# Mutating a nanobody against a cyanobacterial SCP2 domain protein

The target was an SCP2 domain-containing protein from Cyanobacteriota.

Target sequence: MSVEQWVSNLTEENFIENPSWDLIEIAIRELDGKSKTLVTLGTDSEAYLTVGGGEAGKYIVTATFDNLDFYNLVNSAADGEIESILIGGQAGDYPAKMHVDLLSCLLAARTFTHSGELDSLLTWEADRLLVSVG

Starting nanobody, numbered sequentially along the chain: EVQLVESGGGLVQPGGSLTLSCAASGFTSSSLRTAWYRQAPGKKRELVAGINVIGPTTYMDSVKGRFTISRDNAKNSVYLQMNSLRAEDTAVYYCARKDLSFRRRRPTDHWGQGTLVTVSS

Computed backbone of the complex, before any changes:
């Protein structure tokens, strides 16, 4: 397991191998939606989980196990407006259902860190790419 | 109406470079997952590269290290930088975008009409 923090204008030095859960939790809580907008939890395989955003307590969470199919954390009860969220140096407009809170981020990250799985009590929506069409 | 328009294709010699652009309009979200596909004559359309909603990128092995996908949300555009081009890269290149709107029960793919890249000596 590894953790990587993206910070505007910063380098690879925010990469830590074998982090404690406490360090991962701190990295996620440090997301401010301004200069610190992205945290990636990596594994020895192609599996990783990414948390972006943090401004006004709003986050986007994605995970993958093969770097092809991704799973987006969703709040299916969400009915808010599309809002702009700064992630990785660019503001993006994301569907309201993808705007999740800090508790959801921490639950998703904890389960992924502990078992390498998607948290089964959270709702995930698949975003798959076919390798060949037609 | 949603629309994707590819541009930047052309004729290039082996070892050359091209930048493809995919301009999007009519979508309600600017950060939908986008991918480049290509189709050579007589072959199926195959995935080349993808960029996820918050930045993670995917590359097929045949292009890894030579092609780079990127996104500019302000221009509602996705790019494919193609370097070290080879004859086998000759194809029509298509961009495809997922619509993740919750109003639809199932996300749907949208496709552009394609741009031709020819790599020949």
């Amino acid at each position: 397991m590894s953790v990587e923090q993206w910070v505007s204008n910063l380098t690879e030095e925010n990469f830590i191998e074998n982090p404690s859960w406490d360090l991962i939790e701190i990295a996620i809580r440090e997301l401010d939606g301004k200069s610190k907008t992205l945290v990636t939890l990596g594994t020895d395989s192609e599996a990783y989980l990414t948390v972006g955003g943090g401004e006004a307590g709003k986050y986007i969470v994605t995970a993958t196990f093969d770097n092809l199919d991704f799973y987006n954390l969703v709040n299916s009860a969400a009915d808010g407006e599309i809002e702009s969220i700064l992630i990785g140096g660019q503001a993006g407009d994301y569907p309201a259902k993808m705007h999740v809170d800090l508790l959801s981020c921490l639950l998703a990250a904890r389960t992924f860190t502990h078992s390498g799985e998607l948290d089964s009590l959270l709702t995930w929506e698949a975003d798959r790419l076919l390798v060949s069409v037609g | 109406e949603v629309q994707l328009v590819e541009s930047g294709g052309g004729l290039v010699q082996p070892g050359g470079s091209l930048t493809l652009s995919c301009a999007a309009s009519g979508f309600t979200s600017s950060s939908l997952r986008t991918a480049w596909y290509r189709q050579a004559p007589g072959k199926k359309r195959e995935l080349v590269a993808g960029i996820n909603v918050i930045g993670p990128t995917t590359y097929m092995d045949s292009v890894k290290g030579r092609f780079t996908i990127s996104r500019d949300n302000a221009k509602n555009s996705v790019y494919l930088q193609m370097n070290s081009l080879r004859a086998e890269d000759t194809a029509v290149y298509y961009c495809a975008r997922k619509d993740l709107s919750f109003r639809r029960r199932r996300p749907t793919d949208h496709w552009g009409q394609g741009t031709l890249v020819t790599v020949s000596s």

All structures and binding effects described here were computed, and none was measured.

## CDR1 and CDR2 on the target's strands and loops

The first variant carried I54H in CDR2, where the binder's Ile54 nestled among target Thr50, Ile60, Thr62, Ile87 and Tyr94. Predicted affinity decreased sharply relative to the starting design, which remained the baseline, the best design so far. The variant could not be placed reliably on the target. A polar, flat imidazole probably made a poor substitute for an aliphatic side chain in this largely hydrophobic patch.

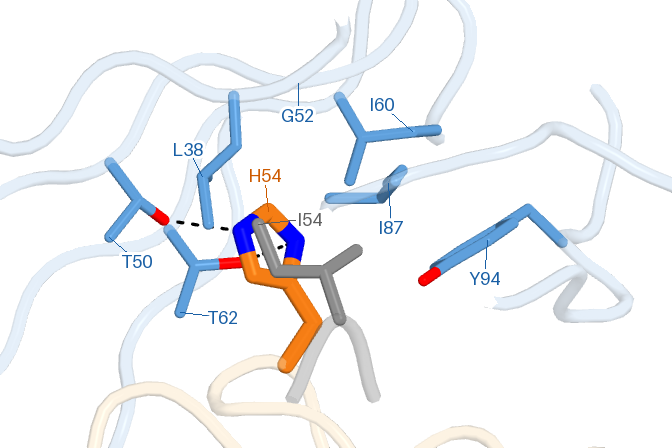
I54H, with the old side chain in gray, the new one in orange and target residues in blue, including Thr50, Ile60, Ile87 and Tyr94. Each close-up shows one of several predicted models, with close polar atoms joined by dashes; the text counts only contacts that most of the models share.

In CDR1, R33E replaced an arginine that hydrogen-bonded to the backbones of target Leu68 and Asp127 and lay against Phe70, Asp127 and Leu129. The change seemed to hurt predicted binding badly, and no dependable complex emerged. Glutamate cannot donate hydrogen bonds as arginine does, and its charge may have been repelled by Asp127.

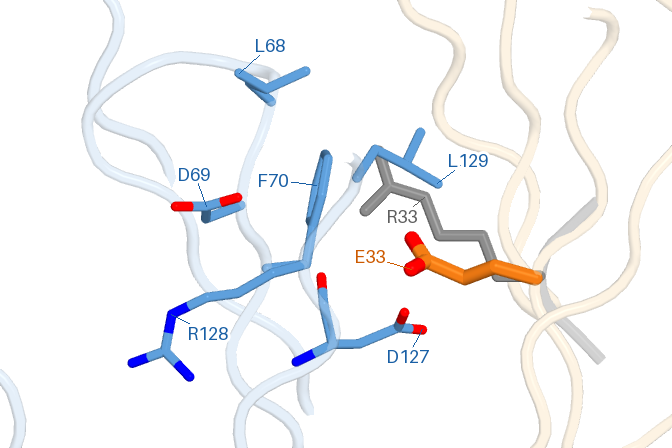
R33E overlaid on the baseline pose, near target Leu68, Phe70, Asp127 and Leu129.

G50Y put an aromatic ring on a CDR2 glycine that had only grazed target Leu129. Against the baseline, modelled binding was far weaker. With no credible placement to inspect, one plausible reading was that glycine left necessary room for the target and tyrosine filled it.

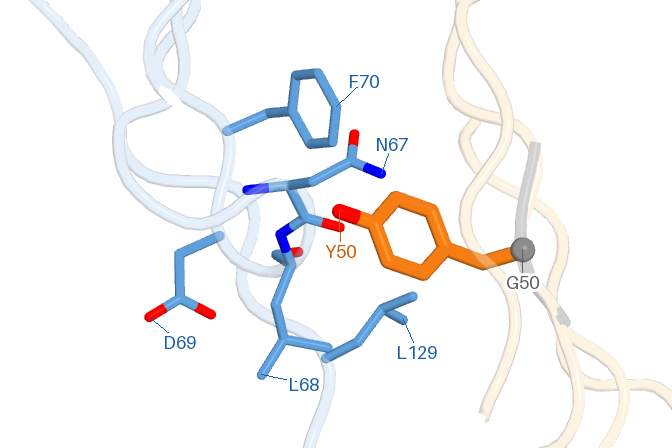
G50Y overlaid on the baseline pose, near target Leu68, Phe70 and Leu129.

S31T added a methyl group to a CDR1 serine resting against target Tyr94. Basically, it left predicted binding where it was. Thr31 kept that contact, touched target Gly92 and hydrogen-bonded to the Asp93 backbone, as the binder's Ser29 now did too. The small addition apparently fitted, but its extra contacts brought no clear benefit, and it was not kept.

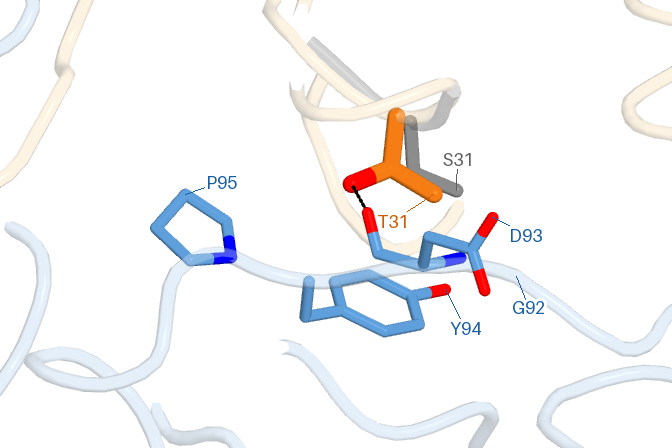
S31T beside target Gly92, Asp93, Tyr94 and Pro95.

R33K preserved the positive charge of the CDR1 arginine that bridged the backbones of target Leu68 and Asp127. Computed affinity fell far below the baseline, and the variant had no well-defined binding position. Charge alone therefore seemed insufficient. Lysine is shorter and lacks the flat guanidinium group with which arginine can reach separate backbone carbonyls at once.

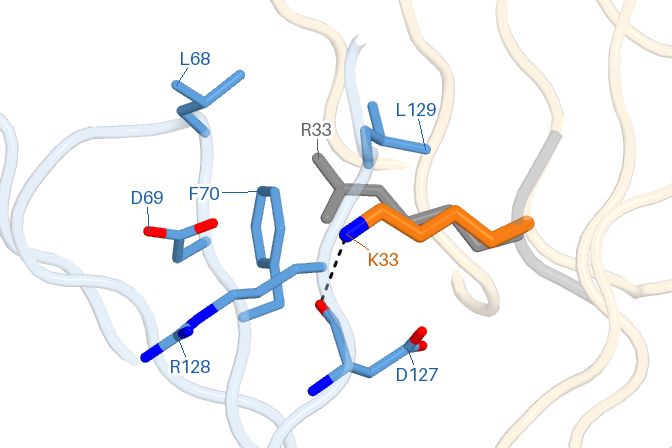
R33K among target Leu68, Phe70, Asp127 and Leu129.

S29F enlarged a CDR1 serine that sat against target Pro95. In the prediction, the change appeared to do severe harm, leaving no trustworthy arrangement of the two proteins. Aromatic rings often stack well on proline, but there may have been too little space for one here.

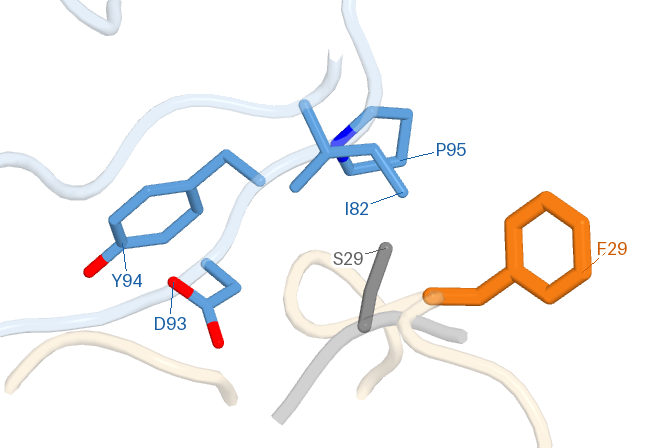
S29F overlaid on the baseline pose, near target Ile82, Asp93, Tyr94 and Pro95.

V53Y altered a CDR2 valine that touched target Met98 and hydrogen-bonded through its own backbone to target Tyr94. Compared with the baseline, expected binding was much weaker, and the new contacts could not be established. The larger ring may have crowded the site and displaced the binder's neighbouring Ile54.

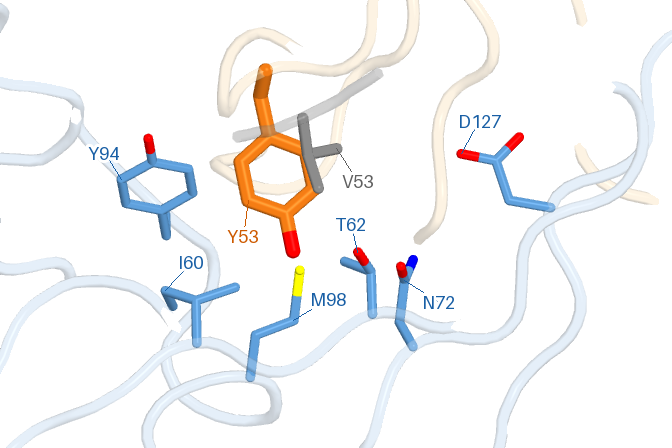
V53Y overlaid on the baseline pose, near target Ile60, Thr62, Tyr94 and Met98.

T58R lengthened a CDR2 threonine that hydrogen-bonded to the backbone of target Asn67 and leaned on Leu68. It pushed predicted binding steeply downward, with no convincing fit to the target. A long, charged side chain probably could not reproduce the close approach of threonine's hydroxyl to this loop.

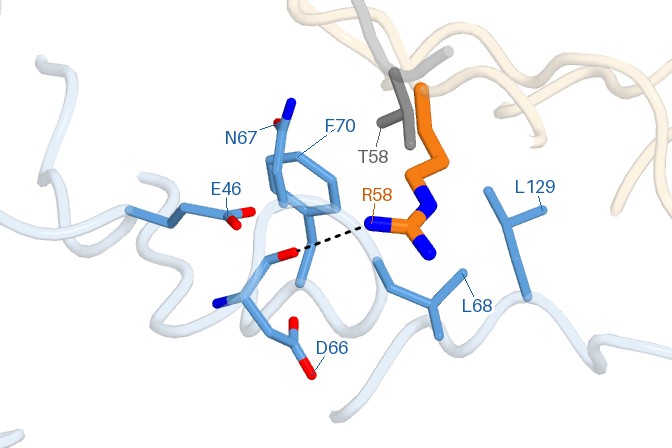
T58R near target Asp66, Asn67, Leu68 and Phe70.

## CDR3 near target Lys97 and CDR2 near target Asn67

L100S shortened a CDR3 leucine whose backbone hydrogen-bonded to target Lys97. The variant's predicted affinity roughly matched the baseline. Ser100 lost that bond and only brushed target Pro95, while the binder's Ser29 lost its own contact with Pro95. The leucine side chain seemed to contribute little, but serine offered no advantage and was not adopted.

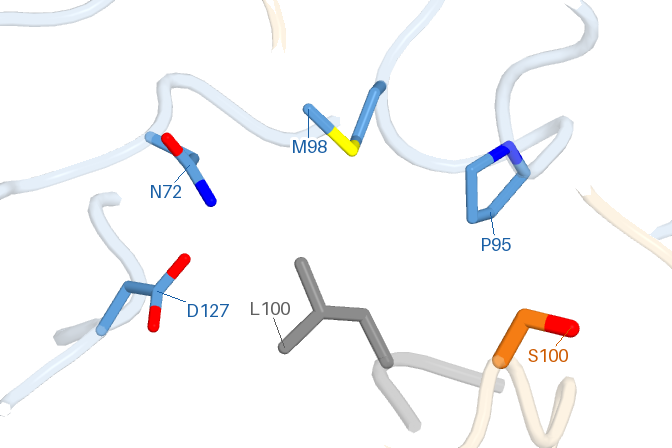
L100S near target Asn72, Pro95, Met98 and Asp127.

T57A trimmed a CDR2 threonine that met the target through a hydrogen bond from its own backbone to Asn67. The change seemed very damaging to modelled binding, and no reliable complex was found. The contacts did not explain this, since alanine has the same backbone. Threonine may have helped to hold CDR2 in shape.

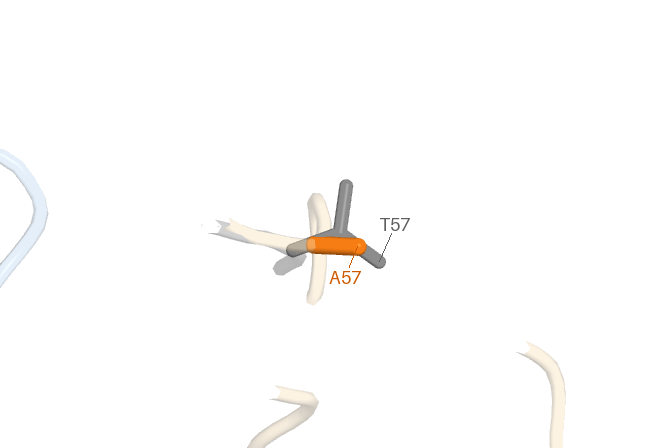
T57A overlaid on the baseline pose, with no target residue close enough to be drawn.

F102D put a carboxylate in place of a CDR3 phenylalanine that lay against target Ser76 and Lys97. Versus the baseline, predicted binding was stronger, and this variant became the new baseline. Asp102 only skimmed target Gly80, Pro95, Ala96 and Lys97, while the binder's Lys98 gained a salt bridge to target Asp127. That bridge, or a favourable negative charge near target Lys97, may have outweighed the lost aromatic packing.

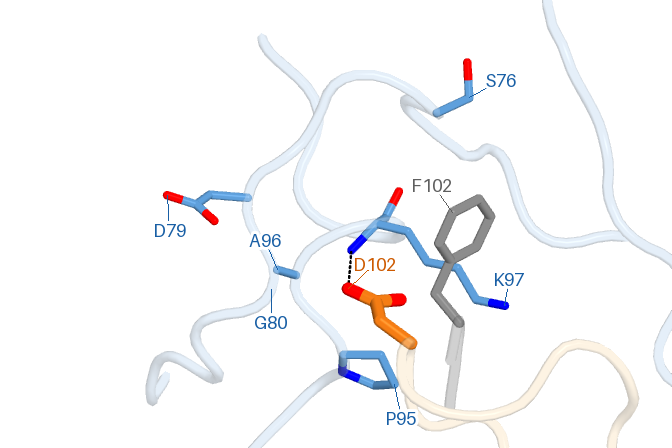
F102D near target Ser76, Gly80, Pro95, Ala96 and Lys97.

## CDR1 at target Asp127 and Asp93

With F102D in place, R33H exchanged the arginine linking the target's Leu68 and Asp127 backbones for histidine. It drove computed binding far downward. His33 still touched target Phe70, Asp127 and Leu129 and bonded to both the backbone and side chain of Asp127, but missed Leu68. The binder's framework residues Arg45 and Leu47 also lost their backbone bonds to target Val133 and Val131. The shorter side chain may thus have disturbed how the whole nanobody sat.

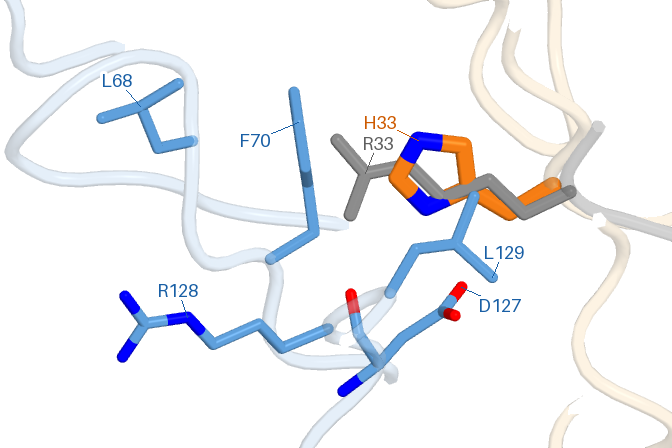
R33H among target Leu68, Phe70, Asp127, Arg128 and Leu129.

R33I put a purely hydrophobic residue where arginine had supplied both packing and hydrogen bonds to the target backbone. Predicted affinity decreased greatly relative to the baseline. Ile33 retained contact with target Phe70, Asp127 and Leu129 but formed no hydrogen bonds, and the binder's Pro56 came away from Phe70. Packing alone appeared unable to replace arginine's polar links.

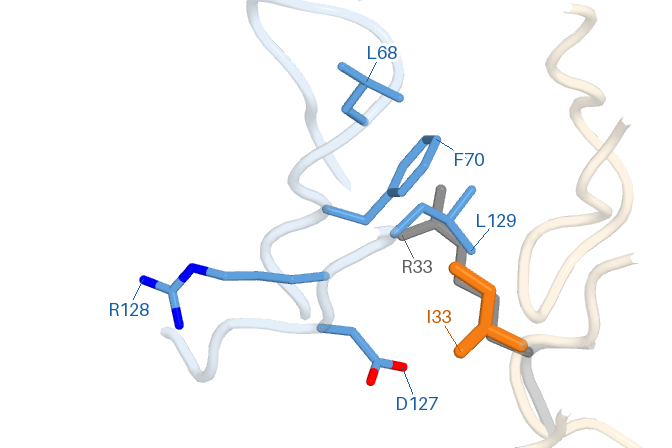
R33I beside target Leu68, Phe70, Asp127 and Leu129.

S30N introduced an amide at a CDR1 serine that hydrogen-bonded to the backbone of target Asp93 through both its main chain and its side chain. The change seemed to help predicted binding, and it joined F102D in the baseline. Asn30 kept those bonds, packed against Asp93 and bonded to its side chain as well, probably thanks to the amide's longer reach. The binder's Ser29 gained contacts with target Asp93 and Tyr94. The salt bridge from binder Lys98 to target Asp127 disappeared, suggesting that it was dispensable.

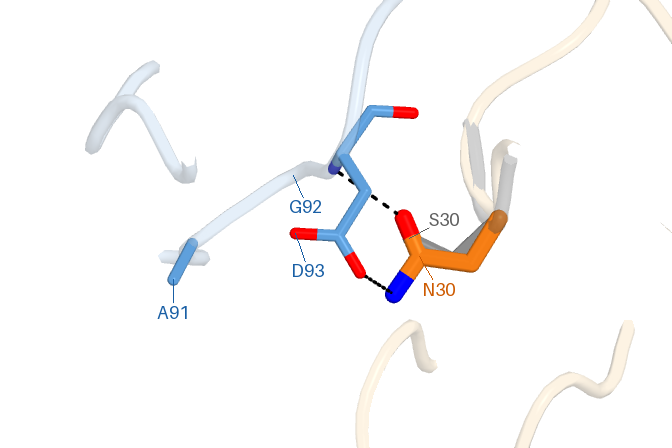
S30N beside target Ala91, Gly92 and Asp93.

R33Y substituted tyrosine for the arginine that lay against target Phe70 and bonded to the Leu68 and Asp127 backbones. Next to the updated baseline, modelled binding was far weaker, and the variant's position on the target was uncertain. Tyrosine can donate a hydrogen bond, but its rigid ring and single hydroxyl probably could not serve both backbone sites.

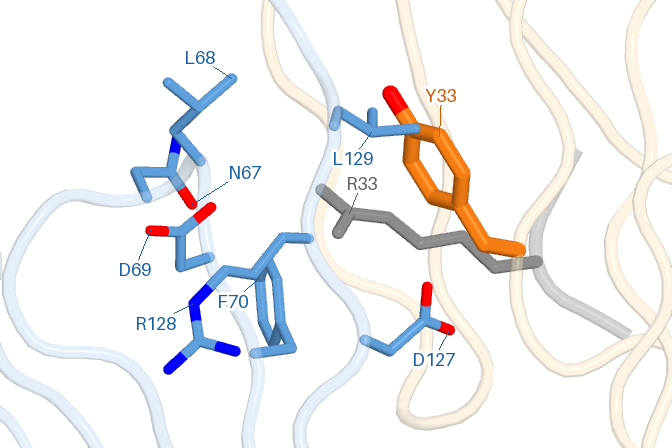
R33Y overlaid on the baseline pose, near target Leu68, Phe70, Asp127 and Leu129.

## The target loops at Asn67 and Tyr94

T57H placed an imidazole on the CDR2 residue whose backbone bonded to target Asn67. It sent expected binding sharply downward and yielded no dependable structure of the complex. As with alanine, the contacts gave no explanation. Losses with both a smaller and a larger residue suggested that threonine's branched shape or hydroxyl supported the local conformation.

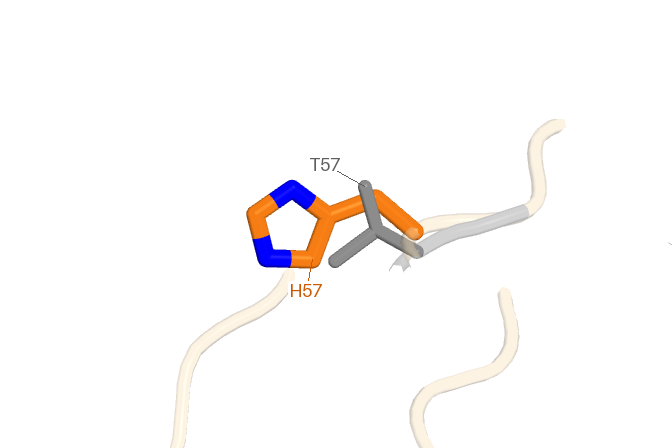
T57H overlaid on the baseline pose, with no target residue near enough to be shown.

T58Y replaced the neighbouring threonine, whose side chain bonded to the backbone of target Asn67. Computed affinity decreased relative to the baseline. Tyr58 lay against target Asn67, Phe70 and Leu129, and the binder's Arg33 gained a salt bridge to target Asp127. However, binder positions 57 and 58 both lost their hydrogen bonds to Asn67. Together with T58R, this suggested that the loop preferred a short hydrogen-bonding partner to a bulky one.

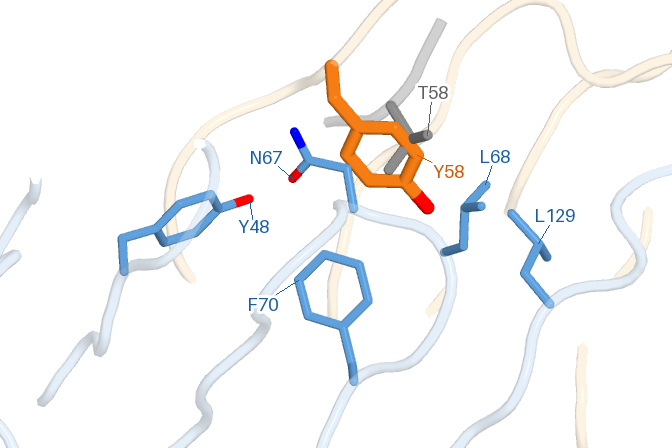
T58Y among target Tyr48, Asn67, Leu68, Phe70 and Leu129.

S31Q extended the CDR1 serine that rested on target Tyr94. The change seemed to hurt predicted binding. Gln31 touched target Gly92, Asp93 and Tyr94 and hydrogen-bonded to the latter two. Meanwhile, the binder's Ser29 and Asn30 each lost a bond to Asp93, and Arg33 lost contact with target Leu129. Unlike the compact threonine tried earlier, glutamine apparently made its contacts at its neighbours' expense.

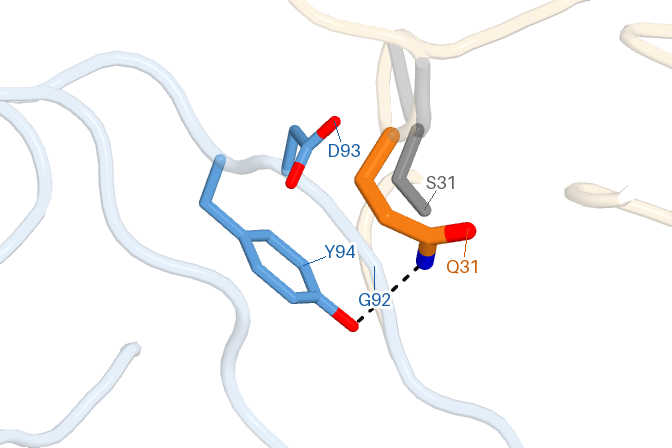
S31Q beside target Gly92, Asp93 and Tyr94.

## The whole interface

The best design carried S30N and F102D. It had a confidently modelled interface and was predicted to bind better than the starting nanobody.

Final sequence: EVQLVESGGGLVQPGGSLTLSCAASGFTSNSLRTAWYRQAPGKKRELVAGINVIGPTTYMDSVKGRFTISRDNAKNSVYLQMNSLRAEDTAVYYCARKDLSDRRRRPTDHWGQGTLVTVSS

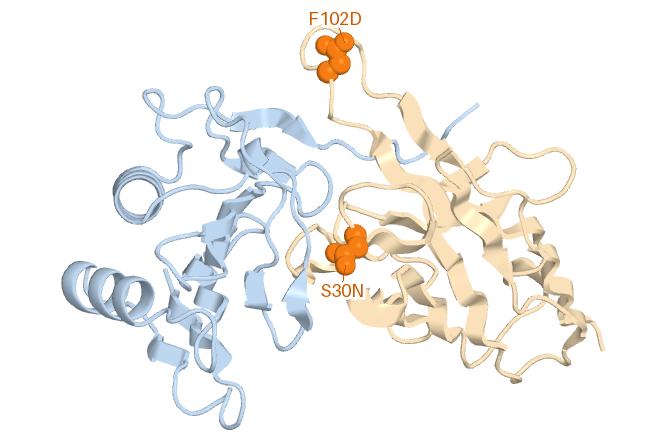
The final complex, with the target in pale blue, the binder in pale orange and the side chains of binder Asn30 and Asp102 as orange spheres.

For this target, the predictions favoured arginine at binder position 33, bridging the target's Leu68 and Asp127 backbones. None of the replacements tried came close, even lysine. In CDR2, they favoured aliphatic Val53 and Ile54 on the patch around target Ile60, Ile87, Tyr94 and Met98, along with glycine at 50 and threonines at 57 and 58 beside target Asn67. Framework contacts from Tyr37, Arg45 and Leu47 to the target's C-terminal tail were present in the final model, although those residues were never mutated.

The predicted gains came from asparagine at binder position 30, engaging both the backbone and side chain of target Asp93, and from aspartate at 102, near target Lys97. Small polar residues suited binder positions 29 and 31, while 100 tolerated either leucine or serine. The predictions argued against bulky replacements at 29, 50, 53 and 58, a polar ring at 54, giving up Thr57, and new contacts that cost the existing hydrogen bonds to target Asn67 or Asp93.